Scientist: How can a nanobody grip a surface where oily side chains lie among acidic ones, without burying a charge that has no partner? The target is a Rap1a immunity protein domain-containing protein from Ruegeria, possibly just one domain of it. Both chains are numbered sequentially, without antibody conventions.

Target: MRWGSAAAGLLMLVLATPGMVQPAHSGTGLTTGEYKATCALTDDGVPDFCVGYVQAVIDFASITGRACIPDGMPADDVSIVVEAATFDKIGTPGFPSSQPAVTMVLAAINSLFPCDR

Starting nanobody: QVQLVESGGGSVQAGGSLRLSCAASGTIRNIKAMGWFRQAPGKEREGVAALFTYEGITYYADSVKGRFTVSLDNAKNTVYLQMNSLKPEDTALYYCAAALSLSRRPLAPGEYDYWGQGTQVTVSA

The two are predicted to dock like this:
């Protein structure tokens, strides 16, 4: 069980977890594999869940100063480009499907809307 | 108003390559997406590739991924479609299109506001 060594190292959110523990992923939300399967573009667009998921990450990144979104950019445009960039990153070979999807969305946001500092 | 003019179509043998060009003119500053579409006889027009002008994000139909590349030259206001490893199934009239709004369905023809006249691509076995 790698928990004792790796999980603790993160002070990150473990807290995340209520219940502890832990094969594929424990107590955390959507995985990258689940996001890829659920949120792929189809002729009907993307499910409302997927739009809301990405928008929440955008809001968090913006409010916490992790992203710098241009003032004149419409909110729909922001979410559309973040969704597209997230799928581009997920399509790259070598990303583990068990990684939390939020990390991919944040990576896309950081690529599209860096703060110049 | 936006005008789109395609060029670069022609005939080629299977396995060959072609590069299509789409020159845009008019009030092009408001274009947020460009797309390439194709229509074979008796079939519906289908999306082939698209590009958002913000950050150059691209989309491809599954049937052309790895073979076709869409790109934008801002200095010439021209979008290209590089088509490699062509197959007889790629034979169609190819259209360039432009959109004033971004869409979550970038390969859907209904999301595009301006269209070119088309250029024919013919791939022989």

Colleague: The target presents Asp77, Ile80, Val81, Glu83, Ala84 and Leu112 on helices, with Leu41, Asp43, Met73 and Phe113 in loops. All the structures and outcomes here are model predictions, untested by experiment.

Scientist: With that nanobody as the baseline, what does p.Arg105Leu in CDR3 do?

Colleague: By the model, it is about as likely to bind, so the baseline stays. Arginine rests against target Asp43 and hydrogen-bonds to its backbone. Leucine keeps only the packing, which suggests that bond is dispensable.

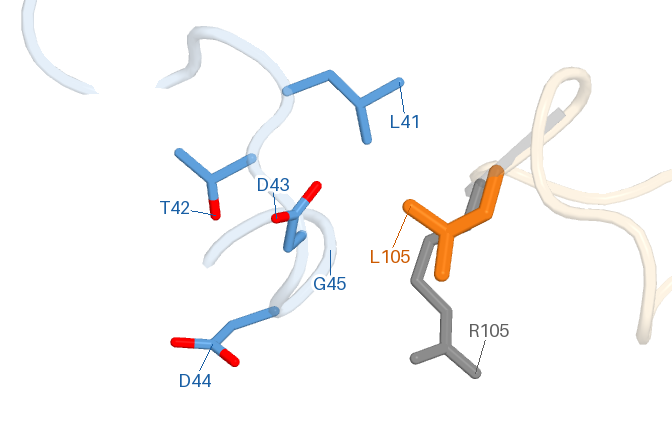
The p.Arg105Leu mutation near target Leu41, Thr42 and Asp43, with the old side chain gray, the new one orange and target residues blue. Throughout, dashed lines are the polar contacts of just the one model drawn; the description keeps to bonds found in a majority of the models.

Scientist: And its neighbor, p.Pro106Ser?

Colleague: The predicted chance of binding hardly moves, and proline stays. Its ring lies against target Leu41, while the small, polar serine finds no lasting partner. That contact seems to contribute little.

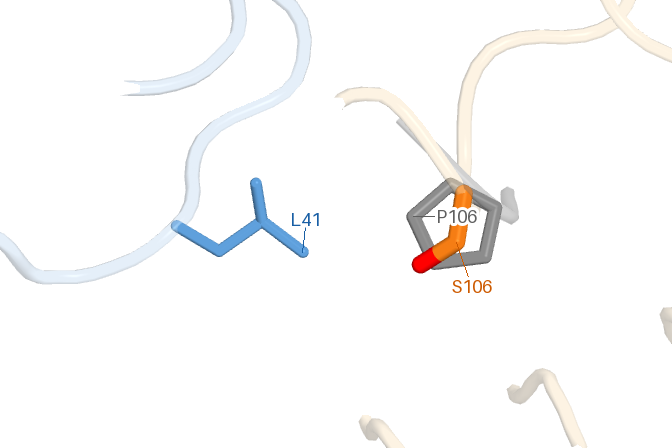
The p.Pro106Ser mutation beside target Leu41.

Scientist: What about p.Lys32Met + p.Ser101Arg, in CDR1 and CDR3?

Colleague: That design is more likely to bind, by the model, and becomes the baseline. The salt bridge to target Asp77 changes hands. Lys32 supplied it, and Met32 only grazes Asp77 and Met73. Arg101, replacing a serine with no stable contact, now pairs with Asp77 and lies against target Pro74. Binder Leu102 also gains a backbone hydrogen bond to Asp77. CDR3 may hold this acid better, though the step cannot separate the two mutations.

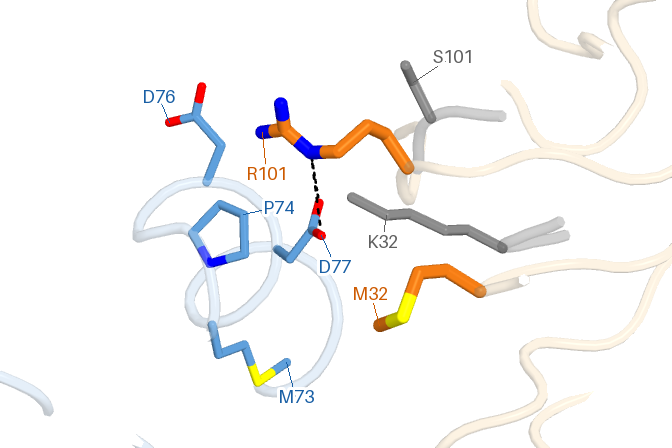
The p.Lys32Met + p.Ser101Arg mutations near target Met73, Pro74, Asp76 and Asp77.

Scientist: In CDR2, how does p.Glu55Trp fare?

Colleague: The model finds it no more or less likely to bind, so it is set aside. Glutamate touches target Leu112, and the broad indole reaches Met73 and Val81 too. But binder Tyr54 loses target Leu112 and Phe113, so the two rings may be competing for one hydrophobic patch.

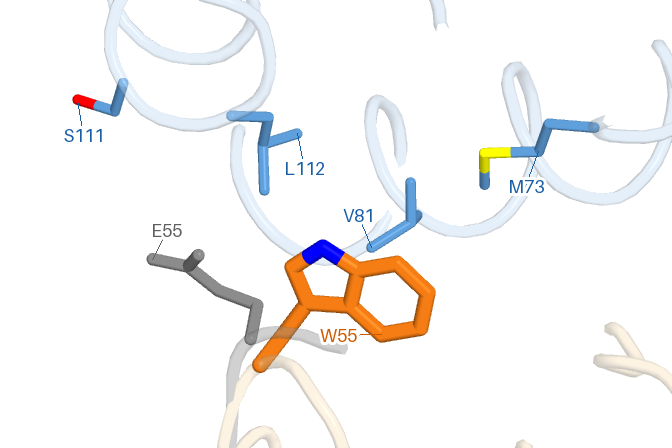
The p.Glu55Trp mutation near target Met73, Val81 and Leu112.

Scientist: Back in CDR3, what comes of p.Ser103Trp + p.Arg105Asn?

Colleague: The pair is far less likely to bind, by the model, and is dropped. Tryptophan only brushes target Ile80, as serine did. Asparagine gives up the hydrogen bond to the backbone of target Asp43 and just skims Leu41. Since leucine was tolerated at 105, the bulk at 103 is suspect, but either mutation could be responsible.

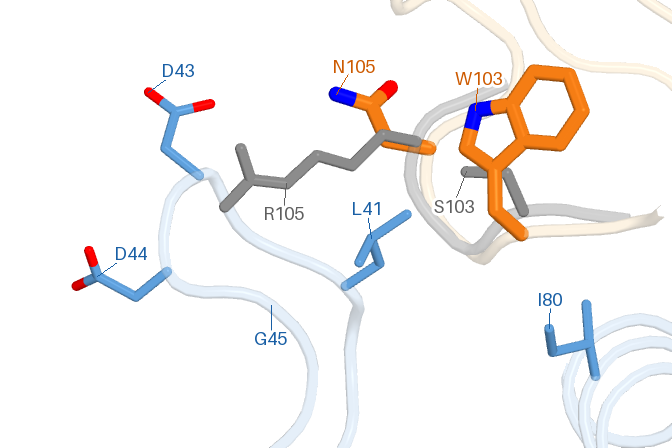
The p.Ser103Trp + p.Arg105Asn mutations near target Leu41, Asp43 and Ile80.

Scientist: What happens with p.Arg104Lys?

Colleague: Binding becomes much less likely in the model, so arginine stays. Arg104 lies against target Leu41, Val46 and Ile80 and forms a salt bridge with Glu83. The lysine variant cannot be placed reliably on the target at all. Charge alone is apparently insufficient: arginine's flat guanidinium reaches farther and can both pack and donate several hydrogen bonds.

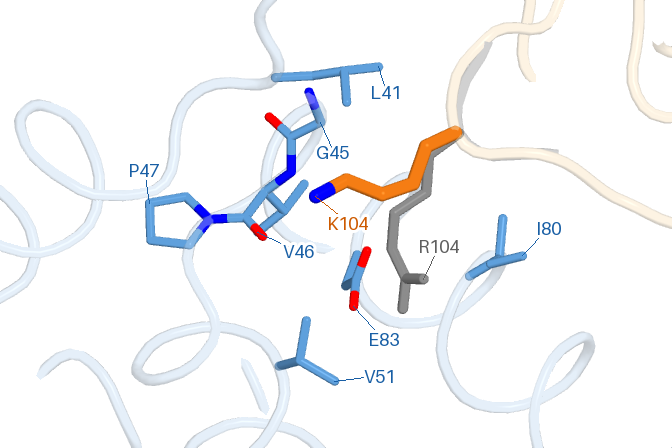
The p.Arg104Lys variant laid onto the baseline pose, near target Leu41, Val46, Ile80 and Glu83.

Scientist: And p.Phe52Leu, in CDR2?

Colleague: It is about equally likely to bind, by the model, and is not adopted. Phenylalanine covers target Ile80 and Ala84, whereas leucine scarcely reaches Ala84. The ring's extra coverage appears optional.

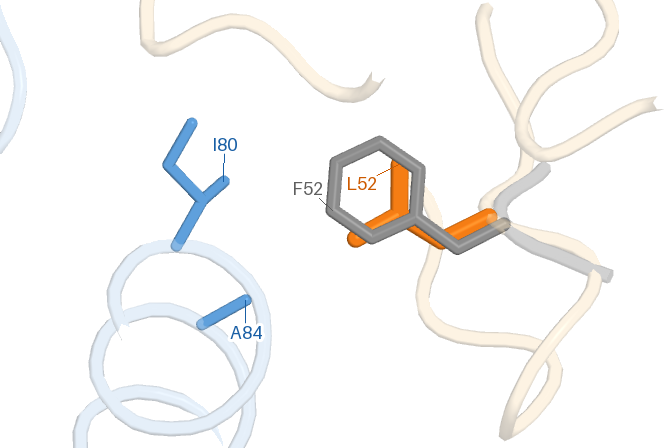
The p.Phe52Leu mutation beside target Ile80 and Ala84.

Scientist: What does p.Ser103Phe do by itself?

Colleague: The model makes it less likely to bind, and serine stays. Either residue only grazes target Ile80, but with phenylalanine, binder Arg101 loses its salt bridge to target Asp77 and its packing there and on Pro74. A large ring at 103 probably disturbs the loop while adding little, which also fits the tryptophan result.

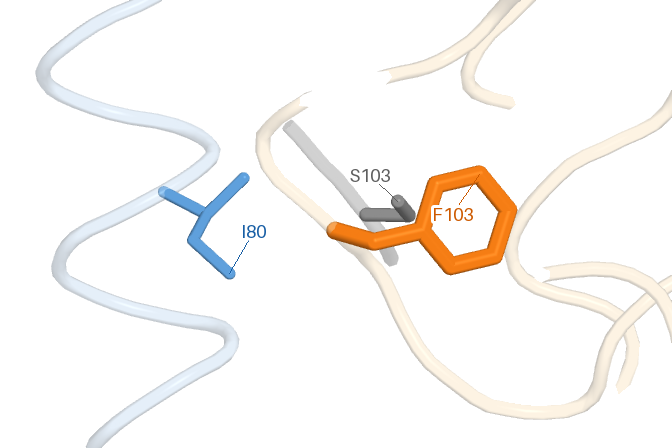
The p.Ser103Phe mutation beside target Ile80.

Scientist: How about p.Tyr54Lys in CDR2?

Colleague: This variant is less likely to bind, by the model, so the baseline holds. Tyrosine sits against target Val81, Leu112 and Phe113, while lysine makes no lasting contact. Binder Arg101 also loses its packing on target Pro74 and Asp77. Lysine's charge probably prefers water to a nonpolar patch.

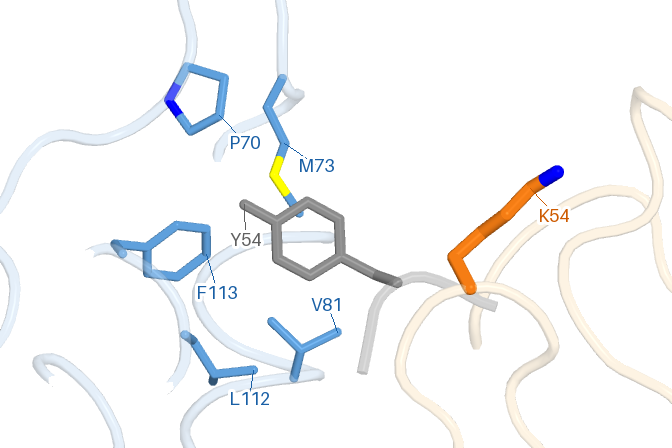
The p.Tyr54Lys mutation near target Met73, Val81, Leu112 and Phe113.

Scientist: And p.Tyr54Leu at the same position?

Colleague: Leucine makes the design more likely to bind in the model, giving a new baseline. It meets the same target residues as tyrosine, Val81, Leu112 and Phe113, so the contacts alone don't explain the gain. A smaller, wholly nonpolar side chain may simply fit more comfortably.

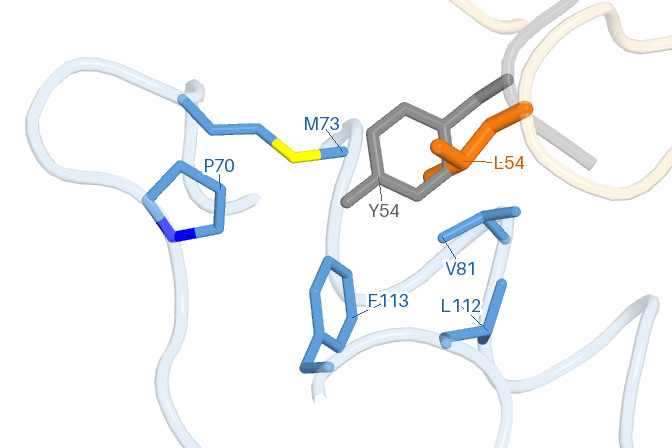
The p.Tyr54Leu mutation near target Met73, Val81, Leu112 and Phe113.

Scientist: What follows from p.Glu55Trp + p.Tyr59Trp + p.Ala108Ser + p.Glu111Lys?

Colleague: Together they give a design more likely to bind, by the model, and all four enter the baseline. Where Glu55 touched target Leu112, Trp55 spreads over Met73, Val81, Leu112 and Phe113 and hydrogen-bonds to the Leu112 backbone. Binder Leu54 gives up target Val81 and Leu112, perhaps yielding more readily than tyrosine did.

Trp59 packs against target Ala84, which tyrosine only skimmed, and binder Arg105 gains target Leu41 and a hydrogen bond to the Thr42 backbone. CDR3 positions 108 and 111 have no stable target contact before or after. No single mutation can take the credit.

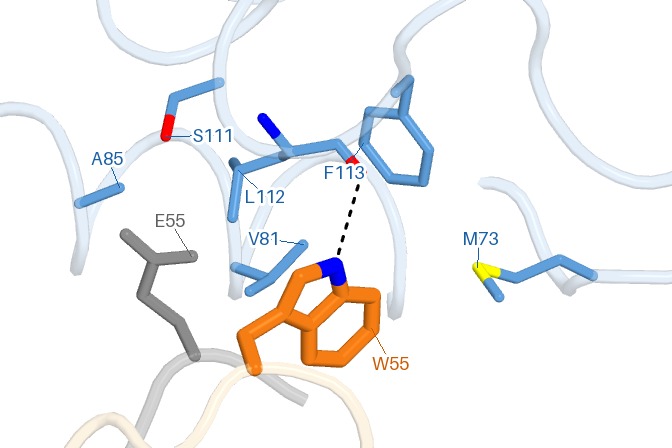
The p.Glu55Trp mutation near target Met73, Val81, Leu112 and Phe113.

Scientist: What if p.Met32Lys restores the original CDR1 residue?

Colleague: The model rates that far less likely to bind, so methionine stays. Met32 lightly touches target Met73 and Asp77, but lysine finds no partner and the nanobody shifts. Binder Phe52 loses target Ile80, and Trp55 loses Val81 and its bond to Leu112. Lys32 paired with Asp77 in the starting design, so the trouble may be a second positive charge now that Arg101 is present.

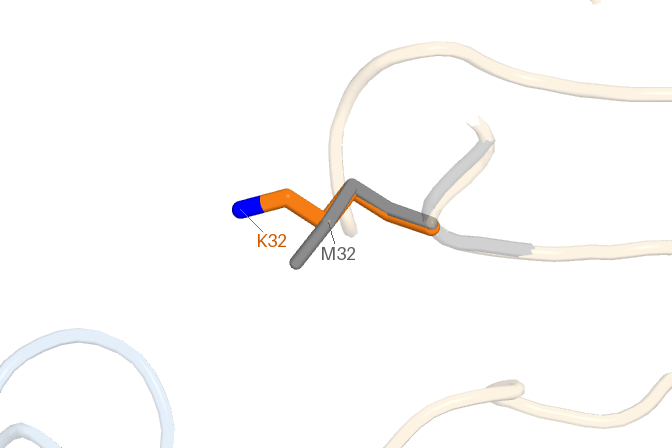
The p.Met32Lys mutation with the baseline binder laid onto the variant's pose, and no target residue near enough to draw.

Scientist: Where does p.Leu102Tyr in CDR3 lead?

Colleague: To a design much less likely to bind, by the model, and it is discarded. Both residues lie against target Asp77, Ile80 and Val81, but the backbone hydrogen bond to Asp77 disappears with tyrosine. Binder Arg101 also loses its packing on target Pro74 and Asp77. The larger ring probably pushes this stretch of loop out of position.

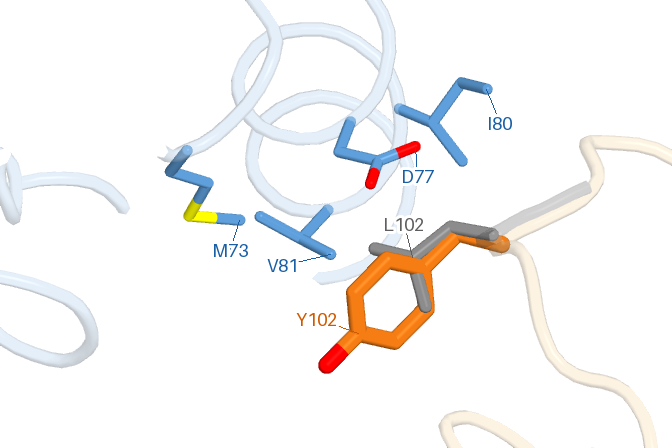
The p.Leu102Tyr mutation near target Asp77, Ile80 and Val81.

Scientist: And p.Trp59Tyr + p.Leu100Phe + p.Leu102Gly + p.Arg104Tyr?

Colleague: Predicted binding becomes far less likely, and none is kept. No reliable pose emerges, so the new contacts are unknown. In the baseline, Trp59 covers target Ala84, Leu100 grazes Asp77, Leu102 fits against Asp77, Ile80 and Val81, and Arg104 pairs with Glu83. Glycine has no side chain to pack, and tyrosine has no positive charge. Either loss could matter, but the four effects cannot be separated.

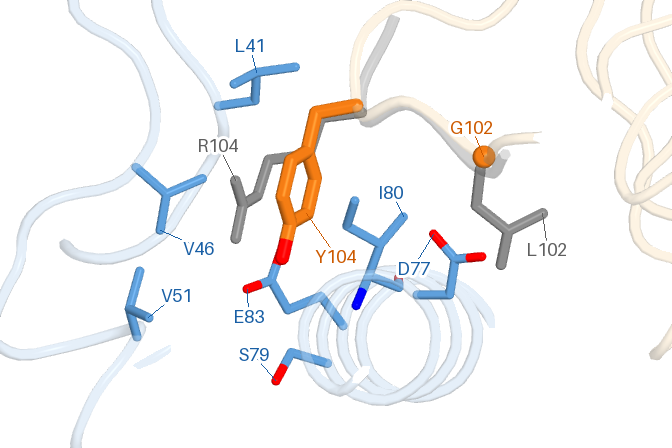
The p.Leu102Gly + p.Arg104Tyr mutations laid onto the baseline pose, near target Val46, Asp77, Ile80 and Glu83.

Scientist: What does p.Arg105Tyr change?

Colleague: The design is about as likely to bind as before, by the model, so arginine stays. Tyrosine keeps the packing on target Leu41 and the hydrogen bond to the Thr42 backbone, and adds a bond to Gly45. As with leucine, the result suggests this position does not need a charge.

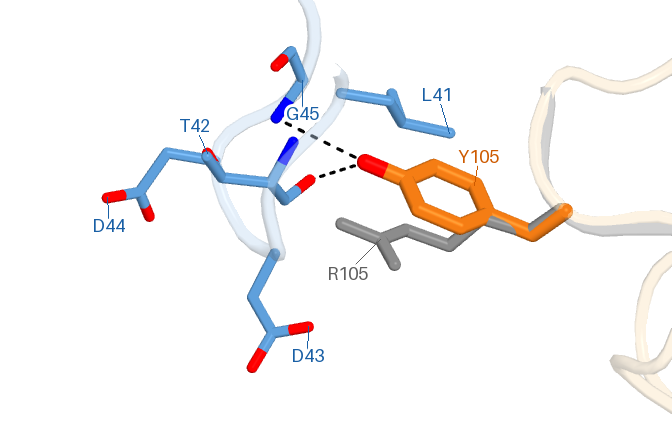
The p.Arg105Tyr mutation near target Leu41, Thr42 and Gly45.

Scientist: And p.Trp55Gln + p.Leu100Glu?

Colleague: By the model, this pair is far less likely to bind, and the baseline stands. Gln55 keeps target Val81 and Leu112 but loses Met73, Phe113 and the backbone hydrogen bond. Leu100 brushed target Asp77, whereas Glu100 makes no lasting contact, and binder Leu102 loses Val81 and its bond to Asp77. Thinner hydrophobic coverage and repulsion between two acids are both plausible causes.

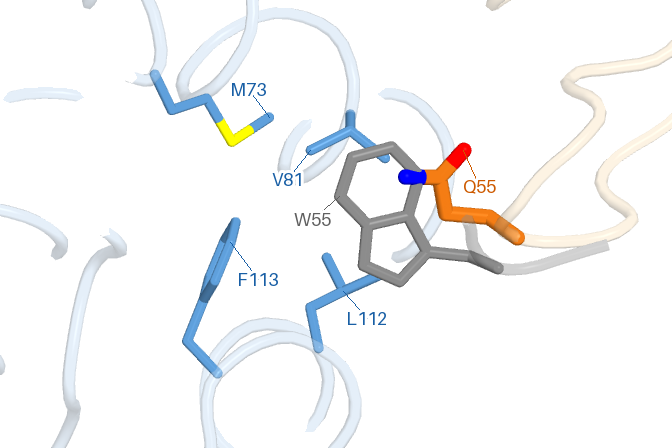
The p.Trp55Gln mutation near target Met73, Val81, Leu112 and Phe113.

Scientist: Which design comes out best overall?

Colleague: The one carrying p.Lys32Met + p.Tyr54Leu + p.Glu55Trp + p.Tyr59Trp + p.Ser101Arg + p.Ala108Ser + p.Glu111Lys. By the model, it is far more likely to bind than the starting nanobody, and its interface is predicted with confidence.

Its sequence is: QVQLVESGGGSVQAGGSLRLSCAASGTIRNIMAMGWFRQAPGKEREGVAALFTLWGITWYADSVKGRFTVSLDNAKNTVYLQMNSLKPEDTALYYCAAALRLSRRPLSPGKYDYWGQGTQVTVSA

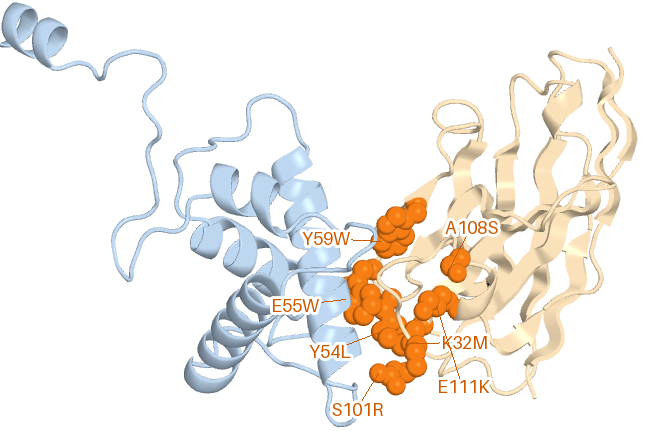
The whole final complex, with the target pale blue, the binder pale orange and side chains that differ from the start as orange spheres.

Scientist: So what does this target want from a binder?

Colleague: The predictions favor two CDR3 arginines, Arg101 for target Asp77 and Arg104 for Glu83, with Leu102 between them against target Ile80 and Val81. In CDR2, they favor leucine at 54 beside a tryptophan at 55 that covers target Met73, Val81, Leu112 and Phe113. Binder Phe52, Ile57 and Trp59 extend the nonpolar contact along the helix from target Ile80 to Ala85. Binder positions 52, 105 and 106 tolerate some change.

On the binder, they disfavor lysine at 54 or 104, lysine at 32 once Arg101 is present, and large rings at 102 or 103. An acid at 100 is also suspect, though it never appears alone.